User: The target is cingulin, with this sequence: MGMNDSLEEKYKQDIMNIEKVEESLDFMRQDAFRKTDMMIEELLYYTRNQSSNELYPIIHQMNANVEEFNLYLINRIHRLQDEKEEITAKYRKELEQLEEERRKQKREENL

The starting binder is a nanobody, numbered sequentially along its chain: QVQLQESGGGLVQAGGSLRLSCAASGNIFSLHAMGWYRQAPGKEREFVAAIIGERITIYADSVKGRFTISRDNAKNTVYLQMNSLKPEDTAVYYCASGSLSYWGQGTQVTVSS

A model of the two together, with the target as the first chain:
């Protein structure tokens, strides 16, 4: 049972490490929106006595930039989710192999 | 991909009101900022209003004080409340994402004298 415990510990650690990166990427994504929104609010405040028609193109570009960054980070998060699925599938296969070896060994001992 | 669908257009008398809706579906990660645009016959499409996040709103000068943009994130829907309508508000109104990458098909608003 030590081999199964060691395999499980490695699996849990690998999943945990990936999840930490996911959380960091999600924080970076939300933080980029928050910072962009703060810059837009400042811009609107300092230009409150001016025409909104001149302001809109600038704000449009700011939103386009953060939206592009968001999509980049979303894609990275999706790749991490795929990696977790691969690690989980590999773990299940290794468990099945260990059980098959245990059944073979138990069968030989009864002979 | 995102799909946007406008509704609520129609014919209304000057001084009247209409409420437009824009329902969004698909990969909604790009819906942090949303806006309304309009195009009258023979004119270029122009900005009307935008909402960024939950509370930041921006209006074209021609509609300030008369139009209100809002959103319900639980329904993935953006609204444009149009009050004190004028004949010059007659146009096809389009909903769009803040990046202008996704557009609805438009809804006609006609304001009679």
């Amino acid at each position: 049972m030590g081999m199964n415990d060691s395999l499980e510990e490695k699996y849990k650690q690998d999943i945990m490490n990936i999840e930490k990166v996911e959380e960091s990427l999600d924080f970076m994504r939300q933080d980029a929106f928050r910072k962009t929104d703060m810059m837009i609010e400042e811009l609107l405040y300092y230009t409150r006595n001016q025409s909104s028609n001149e302001l809109y193109p600038i704000i449009h570009q700011m939103n386009a930039n953060v939206e592009e960054f968001n999509l980049y980070l979303i894609n990275r998060i999706h790749r991490l989710q795929d990696e977790k699925e691969e690690i989980t599938a590999k773990y299940r296969k290794e468990l099945e192999q260990l059980e098959e070896e245990r059944r073979k060994q138990k069968r030989e001992e009864n002979l | 991909q995102v799909q946007l669908q406008e509704s609520g257009g129609g014919l209304v008398q000057a001084g009247g009101s209409l409420r437009l809706s824009c329902a969004a579906s698909g990969n909604i990660f790009s819906l942090h900022a949303m806006g309304w645009y309009r195009q009258a016959p023979g004119k270029e499409r122009e900005f009307v209003a935008a909402i960024i996040g939950e509370r930041i709103t921006i209006y074209a000068d021609s509609v300030k004080g008369r139009f209100t943009i809002s959103r319900d994130n639980a329904k993935n829907t953006v609204y444009l409340q149009m009050n004190s309508l004028k004949p010059e508000d007659t146009a096809v109104y389009y909903c769009a994402s803040g990046s202008l990458s996704y557009w609805g098909q438009g809804t006609q608003v006609t304001v009679s004298s």

Model: All structures and binding effects here are computed, not measured.

User: Classify the A33Q variant as predicted to enhance, reduce or preserve affinity.

Model: Affinity-enhancing, by prediction, so it becomes the reference. In CDR1, alanine only packs against target N63. Glutamine keeps that contact and adds hydrogen bonds to target Y56 and N63, plus a backbone bond to target E67. Its longer, polar side chain probably reaches partners that alanine cannot.

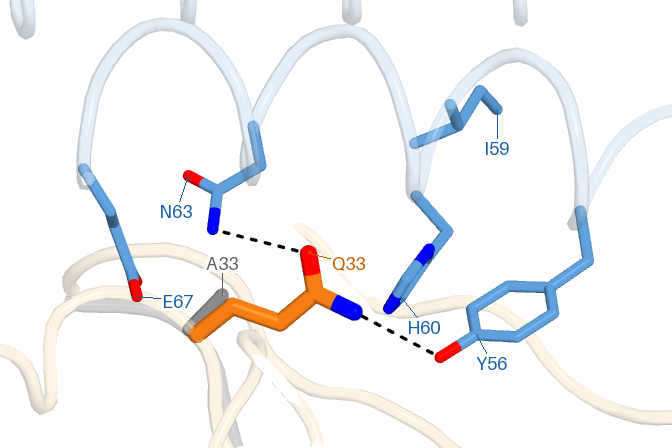
A33Q is shown with the old side chain in gray, the new one in orange, and target Y56, H60, N63 and E67 in blue. In every panel, a dashed line is a polar contact in that particular model; some don't hold up in repeat predictions, and the text doesn't count them.

User: Does H32F with I58V weaken or strengthen the predicted grip?

Model: It weakens it greatly in the model, leaving no reliable pose. Binder H32 in CDR1 packs against target F33 and hydrogen-bonds to target D37, a bond phenylalanine cannot make. Binder I58 in CDR2 rests on target L44, Y56 and I59, and valine has less reach. Either loss could be responsible.

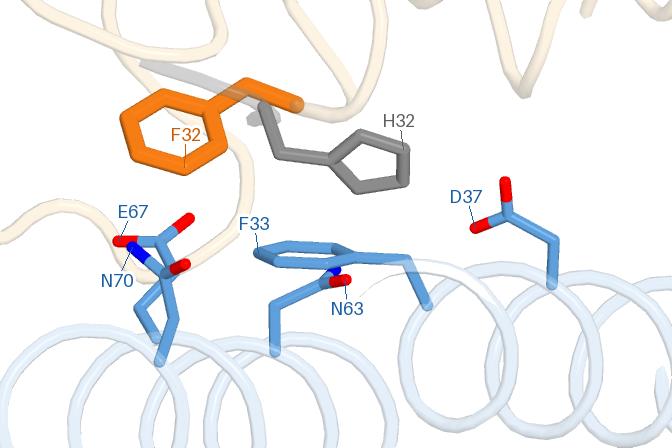
H32F is shown with target F33, D37, N63 and E67.

User: Explain what I58K with S99L does to binding.

Model: It severely impairs predicted binding, and no convincing complex forms. Lysine would bring a charge to the hydrophobic patch around target L44 and I59, which may be costly. However, S99L also replaces a CDR3 serine that grazes target E67, so the cause is uncertain.

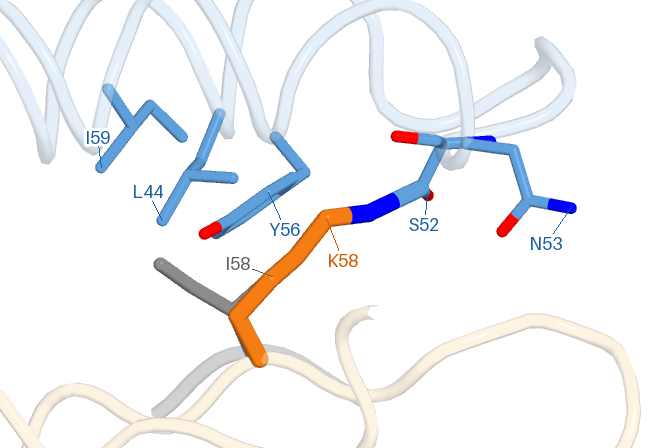
I58K is shown with target L44, S52, Y56 and I59.

User: How does Q33W with I58F change binding?

Model: It boosts predicted binding, making this the reference. Tryptophan gives up glutamine's side-chain hydrogen bonds but packs against target Y56, H60 and N63. Phenylalanine keeps isoleucine's contacts and adds target S52 and L55, while binder D61 gains a hydrogen bond to target S52. Both rings plausibly bury more surface, though their contributions cannot be separated here.

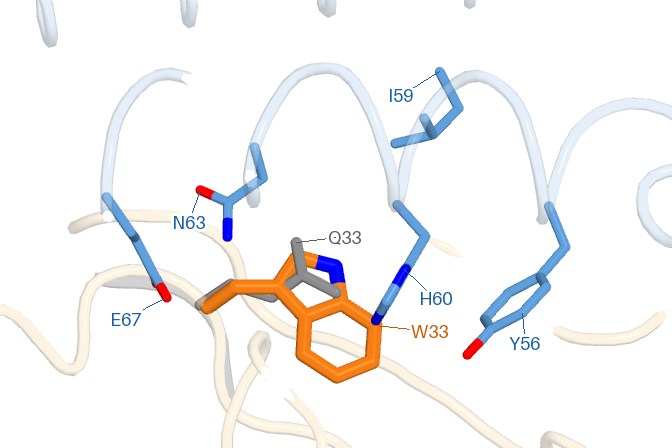
Q33W is shown with target Y56, I59, H60 and N63.

User: Would you keep or drop I52L with F58A?

Model: Drop it; predicted binding suffers badly, with no dependable pose. Alanine removes the ring lying across target L44, L55, Y56 and I59. Leucine also reshapes the CDR2 side chain that rests on target I40, and either mutation could spoil the fit.

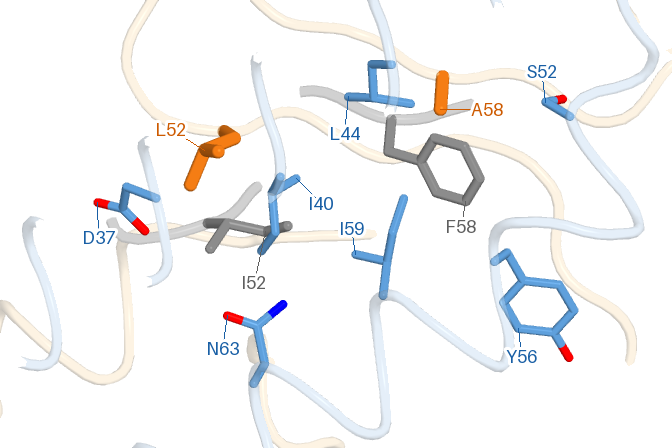
F58A and I52L are shown with target I40, L44, Y56 and I59.

User: How would you classify the predicted effect of S30G on affinity?

Model: About neutral, so the reference stands. This CDR1 serine only brushes target E67, and glycine makes similarly faint contact with target F33, E67 and N70. The side chain apparently contributes little.

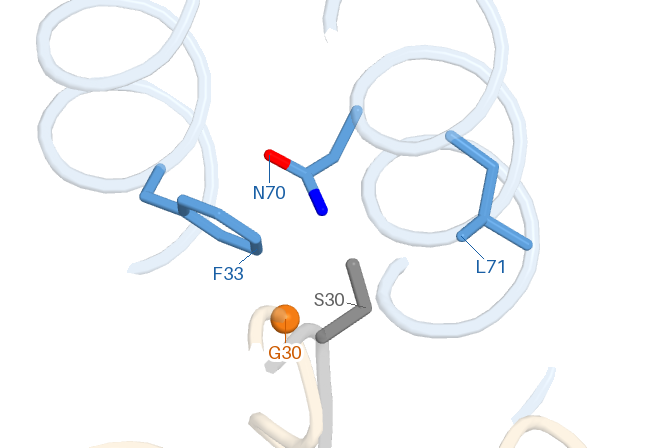
S30G is shown with target F33, N70 and L71.

User: Does I56H weaken or strengthen the hold on the target?

Model: It is predicted to weaken it sharply, and the binder finds no reliable placement. In CDR2, isoleucine packs against target D37 and E41. Although these are acidic, their carbon atoms offer a packing surface, which a flat, polar histidine may fit poorly.

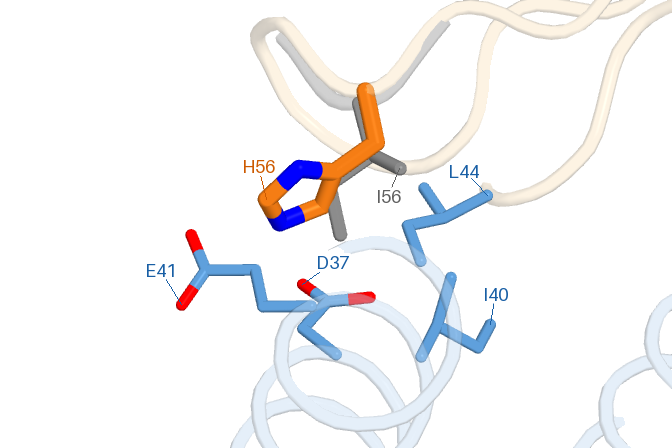
I56H is shown with target D37, I40, E41 and L44.

User: What does F29V with S99Y do to binding?

Model: It enhances predicted binding and becomes the reference. In CDR1, valine trades phenylalanine's packing on target I74 for faint contact with target L71 and I74. Tyrosine lies across target A64, E67 and E68, where serine hardly made contact, and binder S30 gains a hydrogen bond to target E67. The tyrosine's packing is a plausible explanation, but the mutations come together.

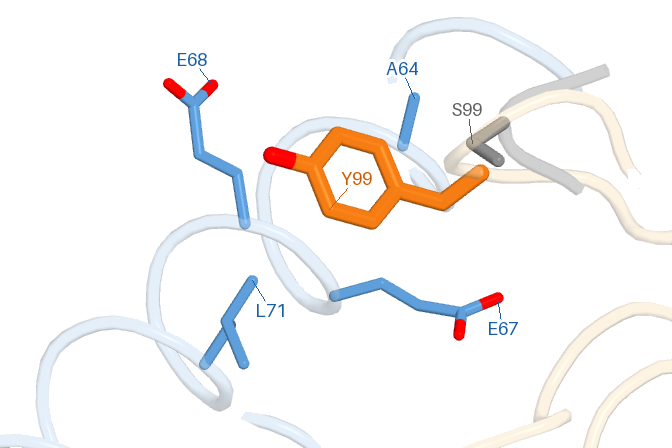
S99Y is shown with target A64, E67, E68 and L71.

User: Briefly, how does L31Y with I56L change binding?

Model: It erodes predicted binding heavily. Leucine at 56 keeps the contacts with target D37 and E41 and adds target I40. In CDR1, binder L31 grazes target E67, whereas tyrosine finds no stable partner. Binder S30 and H32 also lose their hydrogen bonds to target E67, suggesting a disturbed loop, though leucine's different shape could matter too.

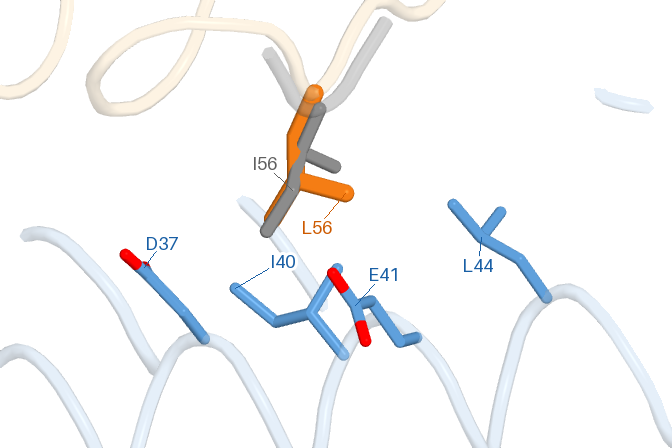
I56L is shown with target D37, I40, E41 and L44.

User: Is F58G one to keep or drop?

Model: Drop it; predicted binding falls steeply. Glycine retains only a trace of contact with target Y56, out of the whole patch phenylalanine covers. Binder W33 loses its packing on target Y56 and I59, and binder Y37 switches its hydrogen bond from target Y56 to H60. This single mutation suggests that the side chain at 58 also holds neighboring contacts in place.

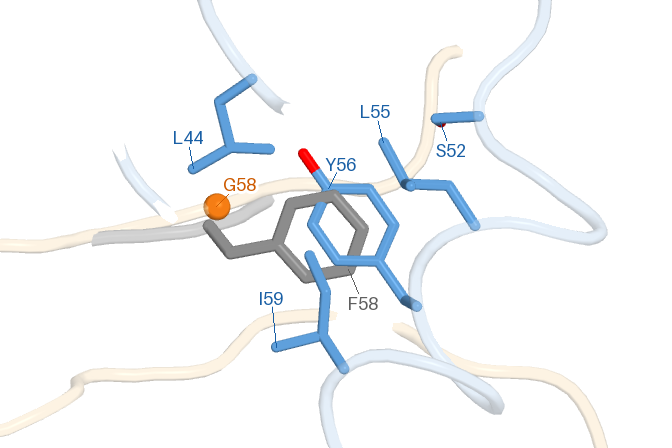
F58G is shown with target L44, S52, L55, Y56 and I59.

User: Classify S30F with G98F by its predicted effect on affinity.

Model: Affinity-reducing, by prediction. Phenylalanine at 30 exchanges a hydrogen bond to target E67 for packing on target E67 and L71. In CDR3, glycine's backbone bond to target H60 disappears, and the new ring has no lasting contact. Binder W33 and D61 each lose a hydrogen bond too, so the added bulk may shift the binder.

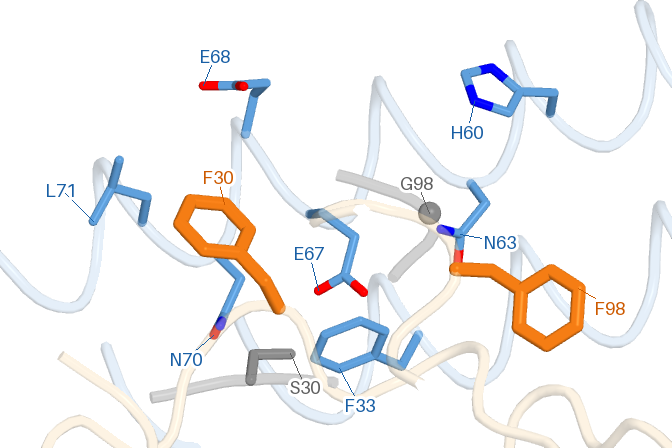
S30F and G98F are shown with target H60, N63, E67 and L71.

User: Is the grip weaker or stronger with W33A and Y99S?

Model: Much weaker, the model predicts. Both positions return to their starting residues. Alanine still touches target N63 but abandons target Y56, I59 and H60, while serine loses tyrosine's packing on target A64, E67 and E68. The rings appear important, at least as a pair.

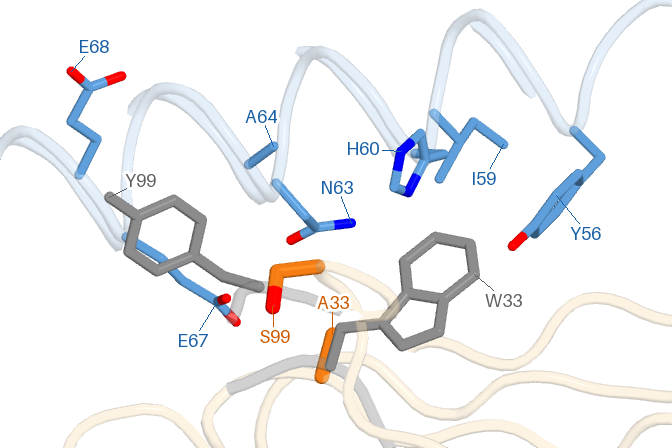
W33A and Y99S are shown with target Y56, H60, N63, A64 and E67.

User: Explain the effect of W33I with Y99G on binding.

Model: It greatly impairs predicted binding. Isoleucine keeps contact with target H60 and N63 but misses target Y56 and I59, and glycine only skims the surface tyrosine covers. Binder Y37 also lets go of target Y56. A medium-sized hydrophobic residue at 33 seems insufficient, at least with the ring at 99 gone.

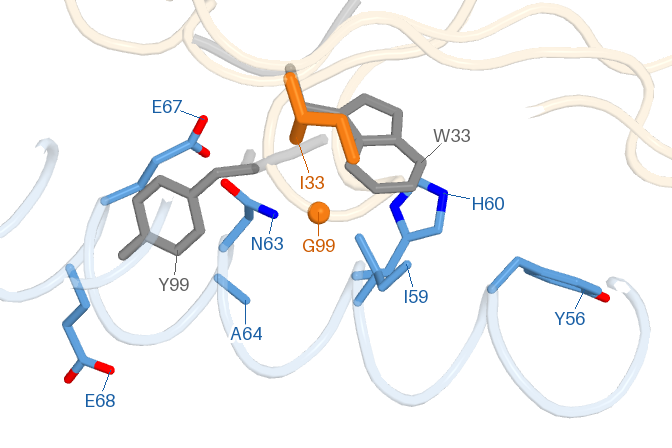
W33I and Y99G are shown with target Y56, I59, H60, A64 and E67.

User: In short, how does S30Y with I56H change binding?

Model: It erodes predicted binding drastically, giving no trustworthy pose. Tyrosine replaces the serine bonded to target E67, and histidine replaces the isoleucine against target D37 and E41. I56H alone has a similar effect, so this says little about S30Y.

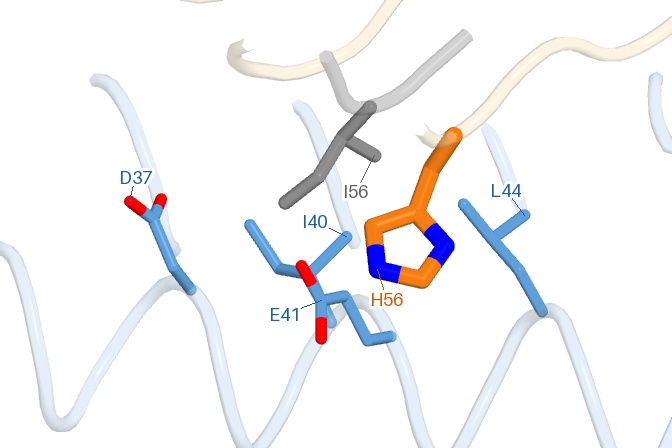
I56H is shown with target D37, I40, E41 and L44.

User: Would you keep F58S with G98W, or drop it?

Model: Drop it; predicted binding is far poorer, and no clear pose emerges. Small, polar serine cannot cover the patch around target L44 and I59, echoing F58G. Tryptophan may also crowd the spot where binder G98 bonds to target H60, but its effect is not isolated.

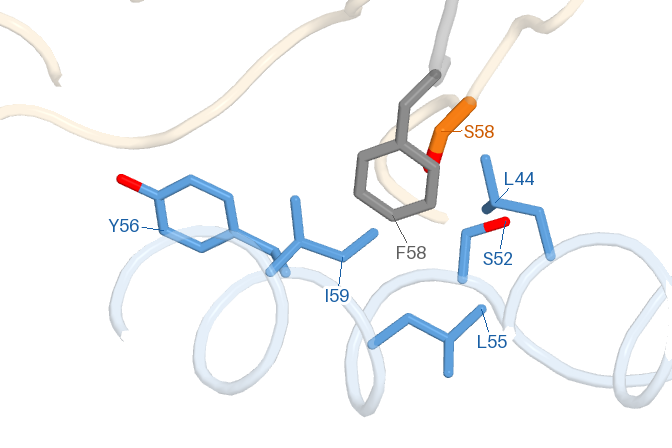
F58S is shown with target L44, L55, Y56 and I59.

User: Is S30D with L31A predicted to be affinity-enhancing, affinity-reducing or neutral?

Model: Roughly neutral by prediction, so the reference stays. Aspartate hydrogen-bonds to target N70 in place of serine's bond to target E67, and alanine grazes target E67 much as leucine does. Binder Y99 gains a backbone bond to target E67 while binder G98 loses its own to target H60. These exchanges may simply balance.

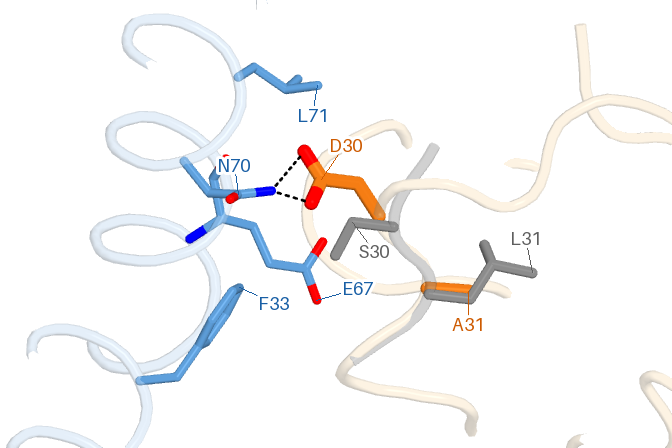
S30D and L31A are shown with target F33, E67, N70 and L71.

User: Does G53L with T57V loosen or tighten the grip?

Model: It loosens the modelled grip greatly, with no credible pose. In CDR2, binder G53 and T57 only brush target D37 and L44, respectively, so lost contacts do not explain it. Leucine may lack room, or the loop's shape may depend on glycine's flexibility or threonine's hydroxyl.

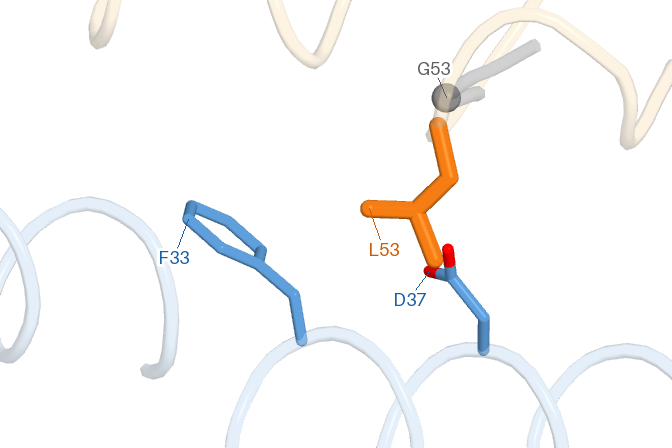
G53L, laid onto the reference's pose, is shown with target F33 and D37.

User: What happens to binding with H32N and F58I?

Model: Predicted binding is impaired. Asparagine keeps contact with target F33 and E67 and bonds to target N63, but loses histidine's hydrogen bond and packing with target D37. Isoleucine holds only target I59 out of phenylalanine's patch, and binder D61 loses contacts with target S52. Both mutations may contribute.

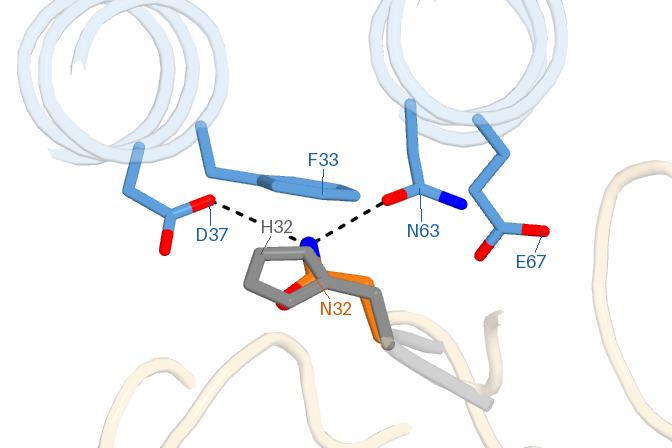
H32N is shown with target F33, D37, N63 and E67.

User: Which design is best overall?

Model: The reference carrying F29V, A33W, I58F and S99Y, which has a confidently modelled interface and is predicted to bind far better than the starting nanobody: QVQLQESGGGLVQAGGSLRLSCAASGNIVSLHWMGWYRQAPGKEREFVAAIIGERITFYADSVKGRFTISRDNAKNTVYLQMNSLKPEDTAVYYCASGYLSYWGQGTQVTVSS

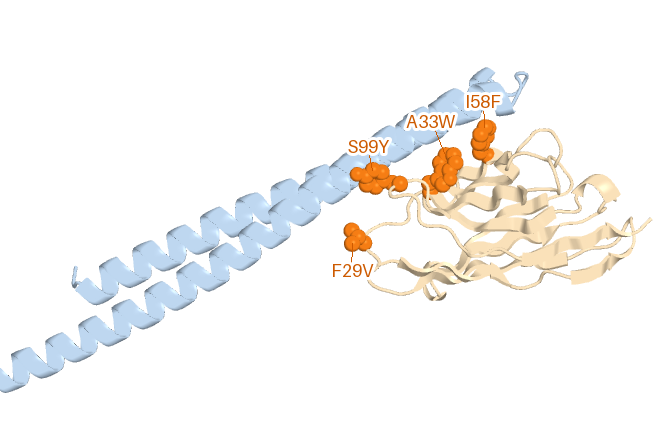
The final complex is shown with the target in pale blue, the binder in pale orange, and side chains that differ from the start as orange spheres.

User: What does this target want from a binder?

Model: The predictions favor aromatic side chains spread over its helical surface: binder F58 on the patch of target L44, L55, Y56 and I59, binder W33 across target Y56, I59, H60 and N63, and binder Y99 over target A64, E67 and E68. Of these, only position 58 has its importance shown by a single mutation in the aromatic design.

Around them, the predictions favor keeping binder H32 as a hydrogen-bond partner for target D37, and the branched, hydrophobic I52 and I56 against target I40 and D37/E41, respectively. In the framework, binder Y37 and F47 hold target Y56, while binder D61 and K64 supply polar contacts around target S51 and S52. Binder position 30 tolerates glycine, or aspartate alongside L31A.

They disfavor small or charged residues at binder position 58, histidine at 56, and shrinking 33 and 99 together. Bulky residues at binder positions 31, 53 and 98 also look risky, although each appears only alongside another mutation.